# Mutating an antibody Fv against a PemK-like, MazF-like toxin

The target is a PemK-like, MazF-like toxin from a type II toxin-antitoxin system of Actinomycetota, possibly a single domain of the protein.

Target sequence: MQVVYAPERDGDPDPGEVVWGWVPYEDDPSQGKDRPVLVIGYADSDGSRLLAVPLSSKNPEHKRDADEWVAVGTGDWDRDERESYANADRLLRYDPADVRREGAALPRHRFDAVVAKARELGNLP

Starting Fv: VH: EVQLVQSGAEVKKPGASVKVSCKASGYTFSFYVTHWVRQAPGQGLEWIGGIFGYINLTFYRRKFQGRVTMTADTSTSTVYMELSSLRSEDTAVYYCAREDDFPGSREYWGQGTLVTVSS VL: DVQVTQSPSSLSASVGDRVTITCRSSESLSDEFDDNDLSWYLHKPGKAPQLLIYESTILASGVPDRFSGSGSGTDFTLTISSLQPEDFATYYCQQEKGNLWTFGQGTKVEIK

Numbering is sequential along each chain. Antibody residues are labelled heavy or light, and unlabelled residues belong to the target.

The site spans strands and loops. It offers aromatic surface at Trp20, Trp22 and Tyr25, a basic patch of Lys33, Arg35, Lys58 and Lys63, and stretches of mixed charge around Arg79 and Arg100. At the start, the acidic light CDR1 faces the basic patch, while the heavy loops cover the tryptophans and the segment from Ala97 to Arg100.

All structures and binding outcomes here are computed predictions, not measurements. Each candidate is built on, and compared with, the best design so far, called the reference.

## Heavy Y54H

Heavy Y54H, in CDR2, is predicted to be harmless but no improvement, so the reference stays. The tyrosine lies along Ala97, Asp98 and Val99 and hydrogen bonds to the backbone of Ala97 and Val99. Histidine keeps only the bond to Ala97 and the packing against Asp98, which suggests that the bond to Val99 is dispensable.

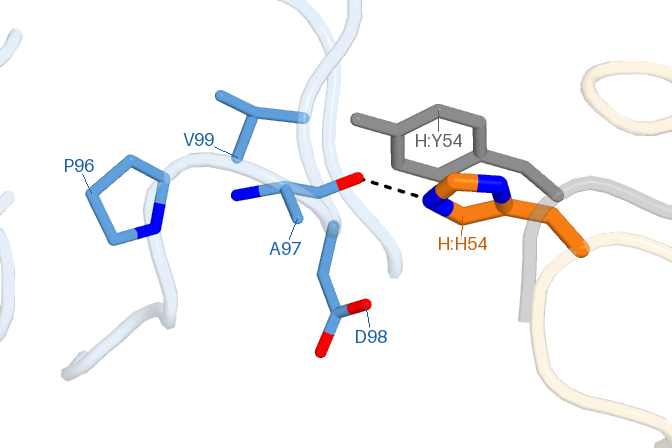
Heavy Y54H beside target Ala97, Asp98 and Val99, with the old side chain gray, the new one orange and target residues blue. Each close-up shows one of several predicted models, with close polar atoms joined by dashes; the description keeps to bonds found in a majority of the models.

## Light D37N

Light D37N, in CDR1, is computed to be favorable and becomes the reference. A salt bridge to Lys33 turns into a hydrogen bond with the same lysine. Nearby, Tyr25 gains a hydrogen bond from light Asp31 and packing from light Phe33, although light Glu55 loses its salt bridge to Arg82. This antibody loop is crowded with carboxylates, and removing one may let it settle better while still holding Lys33.

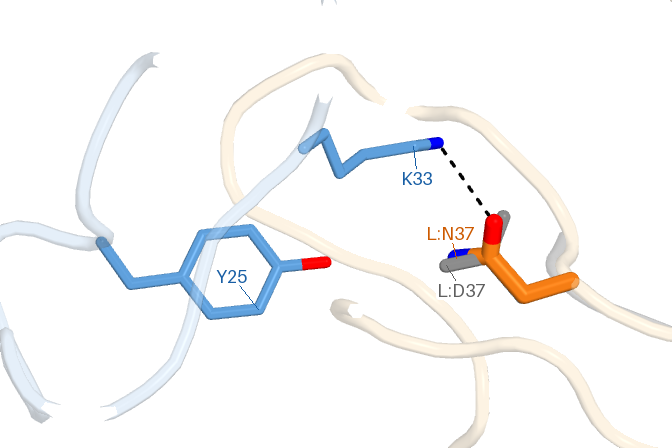
Light D37N with target Tyr25 and Lys33.

## Heavy L57M and F102W

With heavy L57M in CDR2 and heavy F102W in CDR3, the candidate is predicted to bind more tightly, and both mutations are kept. The leucine has no stable partner on the target, whereas methionine reaches Trp22. The phenylalanine touches only Trp77 in the reference. Tryptophan adds Trp20, Arg35, Pro36, Leu55, Ser56, Ser57 and Asp78, and its backbone hydrogen bonds to Arg82.

The larger indole seems to fill a recess that a phenyl ring cannot. Since the mutations arrive together, however, neither can be given the credit alone.

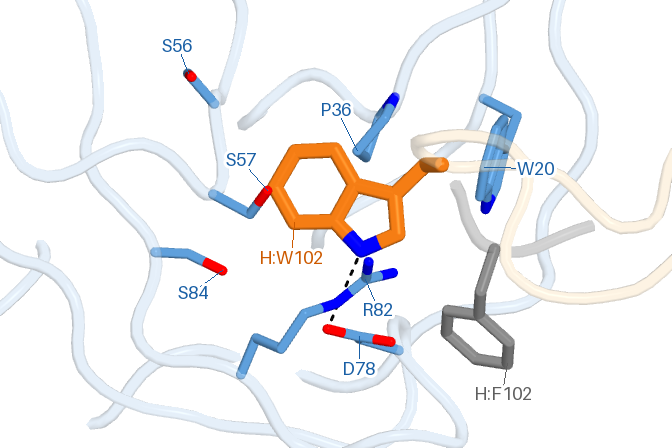
Heavy F102W, with the old binder laid onto the new pose, among target Trp20, Pro36, Ser56, Ser57, Asp78 and Arg82.

## Heavy V33G

Heavy V33G, in CDR1, is expected neither to help nor to hurt and is not adopted. Valine only grazes the target's Asp34, and glycine makes no lasting contact. Among the shifts around it, heavy Phe52 comes away from Trp22 and Asp34, while heavy Phe31 picks up Arg101. Either these changes offset one another or they matter little.

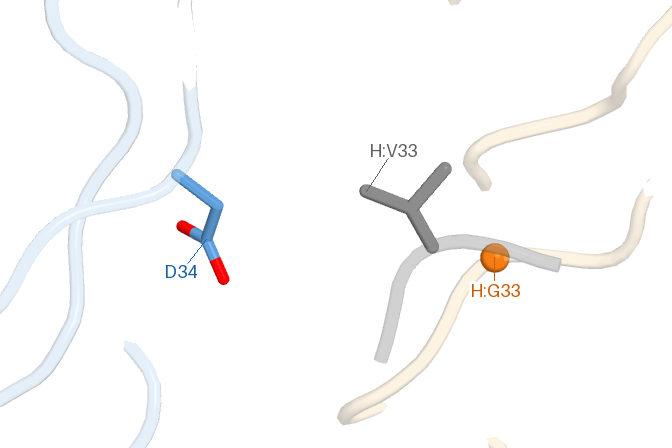
Heavy V33G near target Asp34.

## Light E32Y and F33Y

Light E32Y and F33Y, neighbors in CDR1, are together predicted to be very harmful and are discarded. In the reference, the glutamate rests against Tyr25 and Glu26, bonds to the Glu26 backbone and pairs with Arg90, despite the like charges of Glu26 and Asp27 close by. The phenylalanine sits against Val23, Tyr25 and Arg35.

The mutant cannot be placed reliably on the target, so its contacts are unknown. Losing the salt bridge could be responsible, as could forcing a hydroxyl into a snug site.

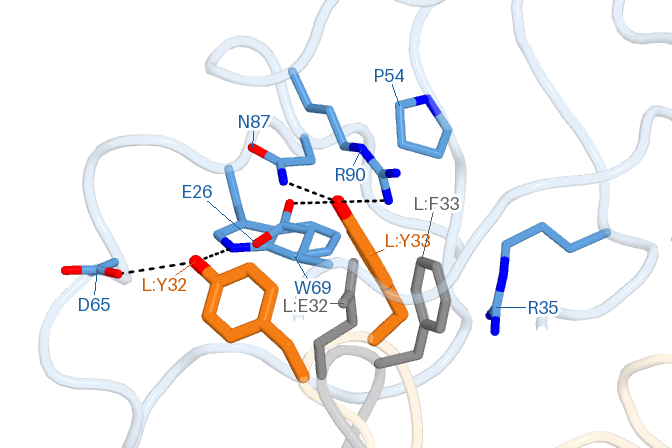
Light E32Y and F33Y with target Glu26, Arg35, Pro54, Trp69 and Arg90.

## Heavy F31D

Heavy F31D, in CDR1, is computed to be neutral, leaving the reference in place. Both residues lean on Arg100 and hydrogen bond to it through their own backbone, so the ring appears unnecessary. Elsewhere, heavy Asp101 gains a salt bridge to Arg101 and heavy Ser105 loses a hydrogen bond to Asp80.

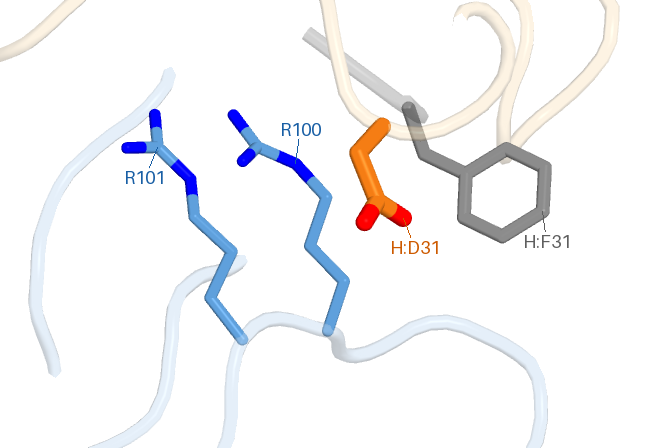
Heavy F31D beside target Arg100 and Arg101.

## Light D34Y

Light D34Y, in CDR1, is expected to hurt badly and is dropped. The aspartate lies against Lys58, within the basic patch, while the tyrosine variant yields no trustworthy pose. A small acid probably suits these surroundings better than a bulky neutral ring, though charge and size cannot be separated here.

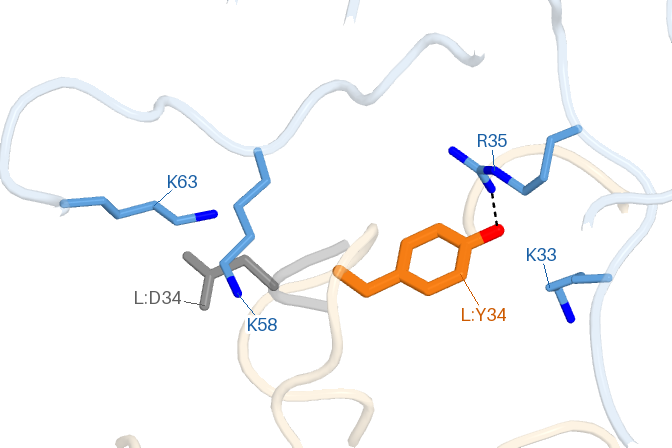
Light D34Y with target Lys33, Arg35, Lys58 and Lys63.

## Heavy Y54F

Heavy Y54F, in CDR2, is predicted to be helpful and is carried forward. In this reference the tyrosine lies along Ala97 through Arg100 without the hydrogen bonds it makes in the starting design. Phenylalanine keeps the packing against Asp98, Val99 and Arg100.

Shedding an unpaired hydroxyl may make the ring cheaper to bury, which fits the lack of gain from polar histidine earlier. The contacts alone do not explain the result, since none is added and hydrogen bonds from heavy CDR3 to Asp80 and Arg82 disappear.

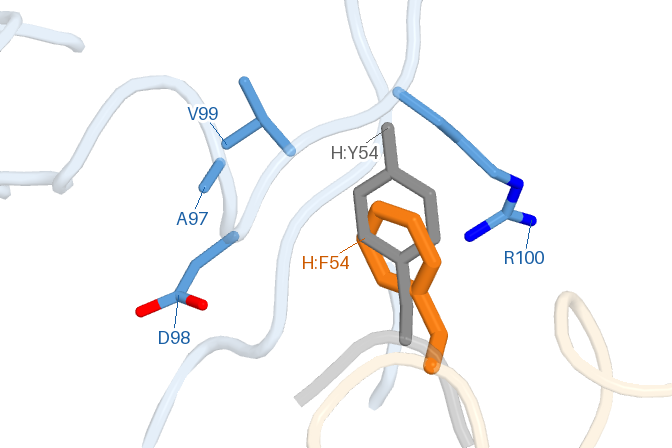
Heavy Y54F alongside target Ala97, Asp98, Val99 and Arg100.

## Heavy S30T and light K97Y

Pairing heavy S30T in CDR1 with light K97Y in CDR3 is predicted to be harmless, without benefit, and neither is kept. Serine and threonine alike make no persistent target contact. Lysine and tyrosine both rest on Tyr25, so the ring apparently just replaces the packing that lysine supplies.

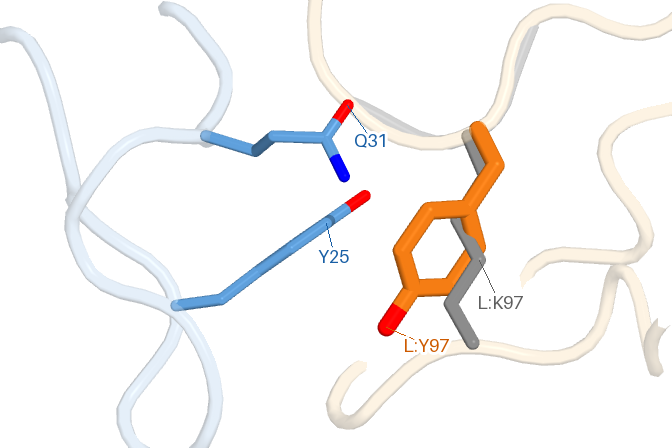
Light K97Y with target Tyr25 and Gln31.

## Heavy I55L and P103H

Heavy I55L in CDR2 and heavy P103H in CDR3 are computed to be favorable together, giving a new reference. Leucine touches Trp22 and Asp98, as isoleucine does. Proline meets Arg82 through packing and a backbone hydrogen bond. Histidine gives up that bond but lies against both Asp78 and Arg82 and hydrogen bonds to Ser57 and Asp78.

Other contacts shift too: light Phe33 trades Tyr25 for Ser56 and Trp69, and Lys33 exchanges its salt bridge with light Asp31 for a bond to the backbone of light Glu96. An imidazole, able to donate and accept hydrogen bonds, plausibly suits this polar spot, but its effect is not isolated from the leucine's.

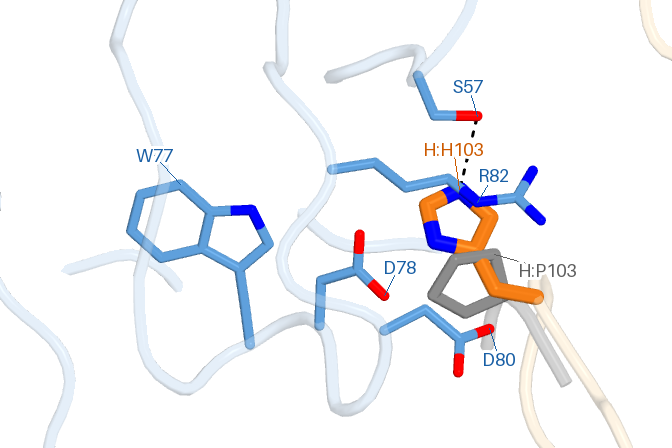
Heavy P103H among target Ser57, Trp77, Asp78, Asp80 and Arg82.

## Light S30E and N36I

Light S30E and N36I, both in CDR1, are expected to make little difference, and the reference stands. Neither position engages the target steadily before or after. Light Asp31 and light Asp35 gain salt bridges to Lys33, and light Phe33 returns to Tyr25 at the expense of Ser56 and Trp69. The loop may have alternative arrangements of similar worth.

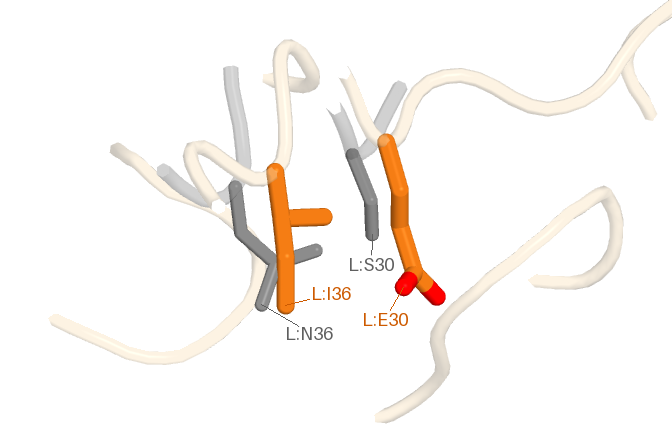
Light S30E and N36I, with no target residue near enough to be drawn.

## Heavy F31N

Heavy F31N, in CDR1, is computed to be neither favorable nor unfavorable and is set aside. Asparagine preserves the packing against Arg100 and adds a hydrogen bond to it. Taken with the aspartate result, this suggests a position fairly indifferent to its side chain.

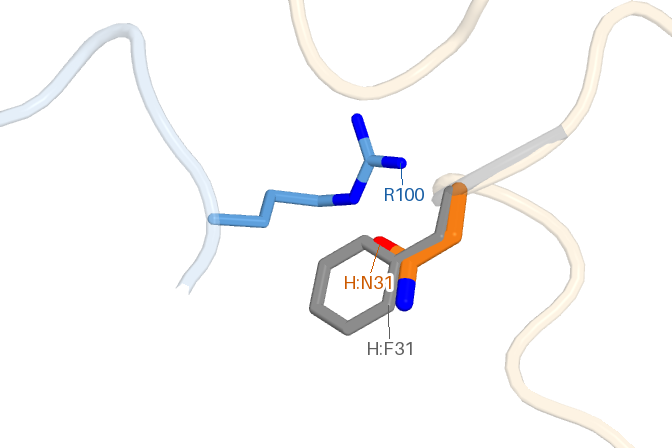
Heavy F31N next to target Arg100.

## Light K97Y

On its own, light K97Y in CDR3 is predicted to bind about as tightly as the reference, which is retained. Tyr25 remains the partner of either side chain, and heavy Phe31 recovers its backbone bond to Arg100. The positive charge seems unnecessary here, and a ring no better.

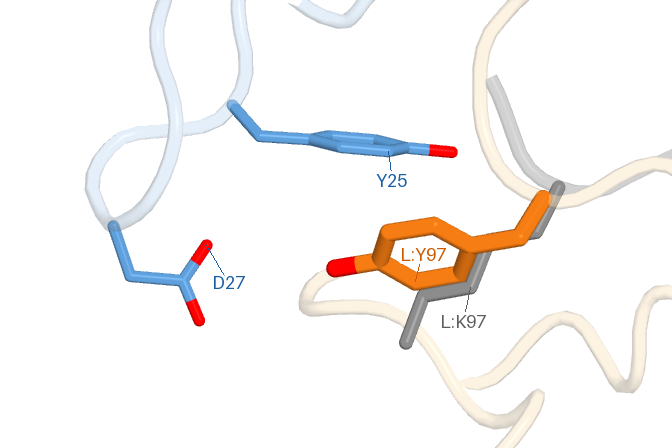
Light K97Y with target Tyr25 and Asp27.

## Heavy S105D

Heavy S105D, in CDR3, is predicted to be merely harmless and is not taken up. Serine brushes Arg79 and Asp80, while aspartate forms a salt bridge with Arg79. The cost of stripping water from the charges, or the nearness of Asp80, may cancel that attraction.

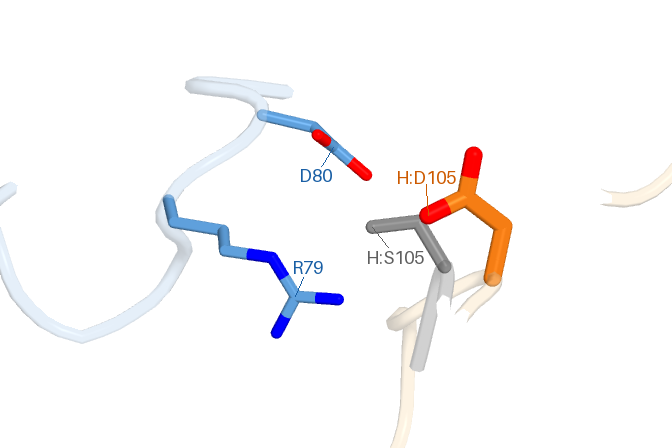
Heavy S105D beside target Arg79 and Asp80.

## Light I58N

Light I58N, in CDR2, is expected to leave binding much as it is, so isoleucine stays. Neither residue holds a consistent contact with the target, which probably explains why a polar side chain can replace a hydrophobic one.

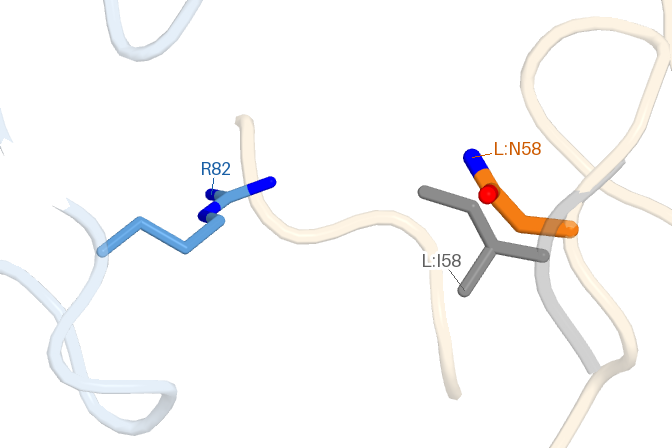
Light I58N with target Arg82.

## The resulting design

The best design overall carries heavy Y54F, I55L, L57M, F102W and P103H, together with light D37N. It is predicted to bind far more tightly than the starting Fv, and its interface is modelled with confidence.

Final Fv: VH: EVQLVQSGAEVKKPGASVKVSCKASGYTFSFYVTHWVRQAPGQGLEWIGGIFGFLNMTFYRRKFQGRVTMTADTSTSTVYMELSSLRSEDTAVYYCAREDDWHGSREYWGQGTLVTVSS VL: DVQVTQSPSSLSASVGDRVTITCRSSESLSDEFDDNNLSWYLHKPGKAPQLLIYESTILASGVPDRFSGSGSGTDFTLTISSLQPEDFATYYCQQEKGNLWTFGQGTKVEIK

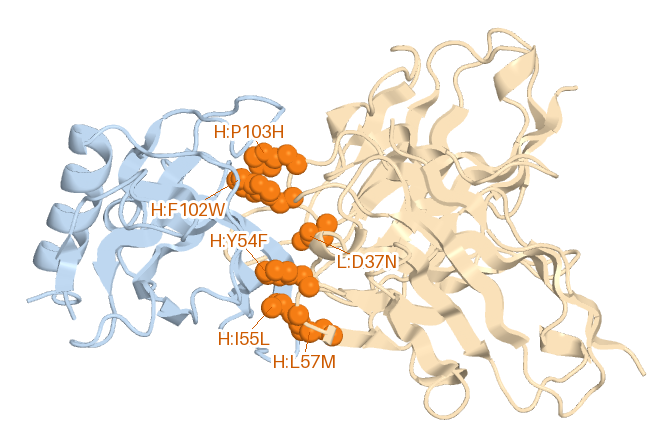
The whole final complex, with the target pale blue, the binder pale orange and side chains that differ from the start as orange spheres.

## What this target wants from a binder

On the heavy side, the predictions favor broad hydrophobic packing with a polar edge. Heavy Trp102 sits among Trp20, Pro36, Ser56, Ser57 and Trp77, while heavy His103 bonds to Ser57 and Asp78. Heavy Phe52, Leu55, Met57 and Phe59 gather around the target's Trp22. The support for heavy positions 57 and 102, and for 55 and 103, comes from paired mutations. At heavy 54, a single mutation favors a plain phenyl ring against Asp98 through Arg100.

On the light side, they favor a CDR1 that stays acidic where it meets Arg90, Lys63, Lys58 and Arg35. That means keeping light Glu32, light Asp34 and light Asp35 around the ring of light Phe33, with a neutral amide at light 37 facing Lys33.

Little is predicted to come from the substitutions tried at heavy 30, 31, 33 and 105 or light 30, 36, 58 and 97, even when they add a hydrogen bond or salt bridge. The changes to avoid are tyrosines in the middle of light CDR1, whether at 34 alone or at 32 and 33 together.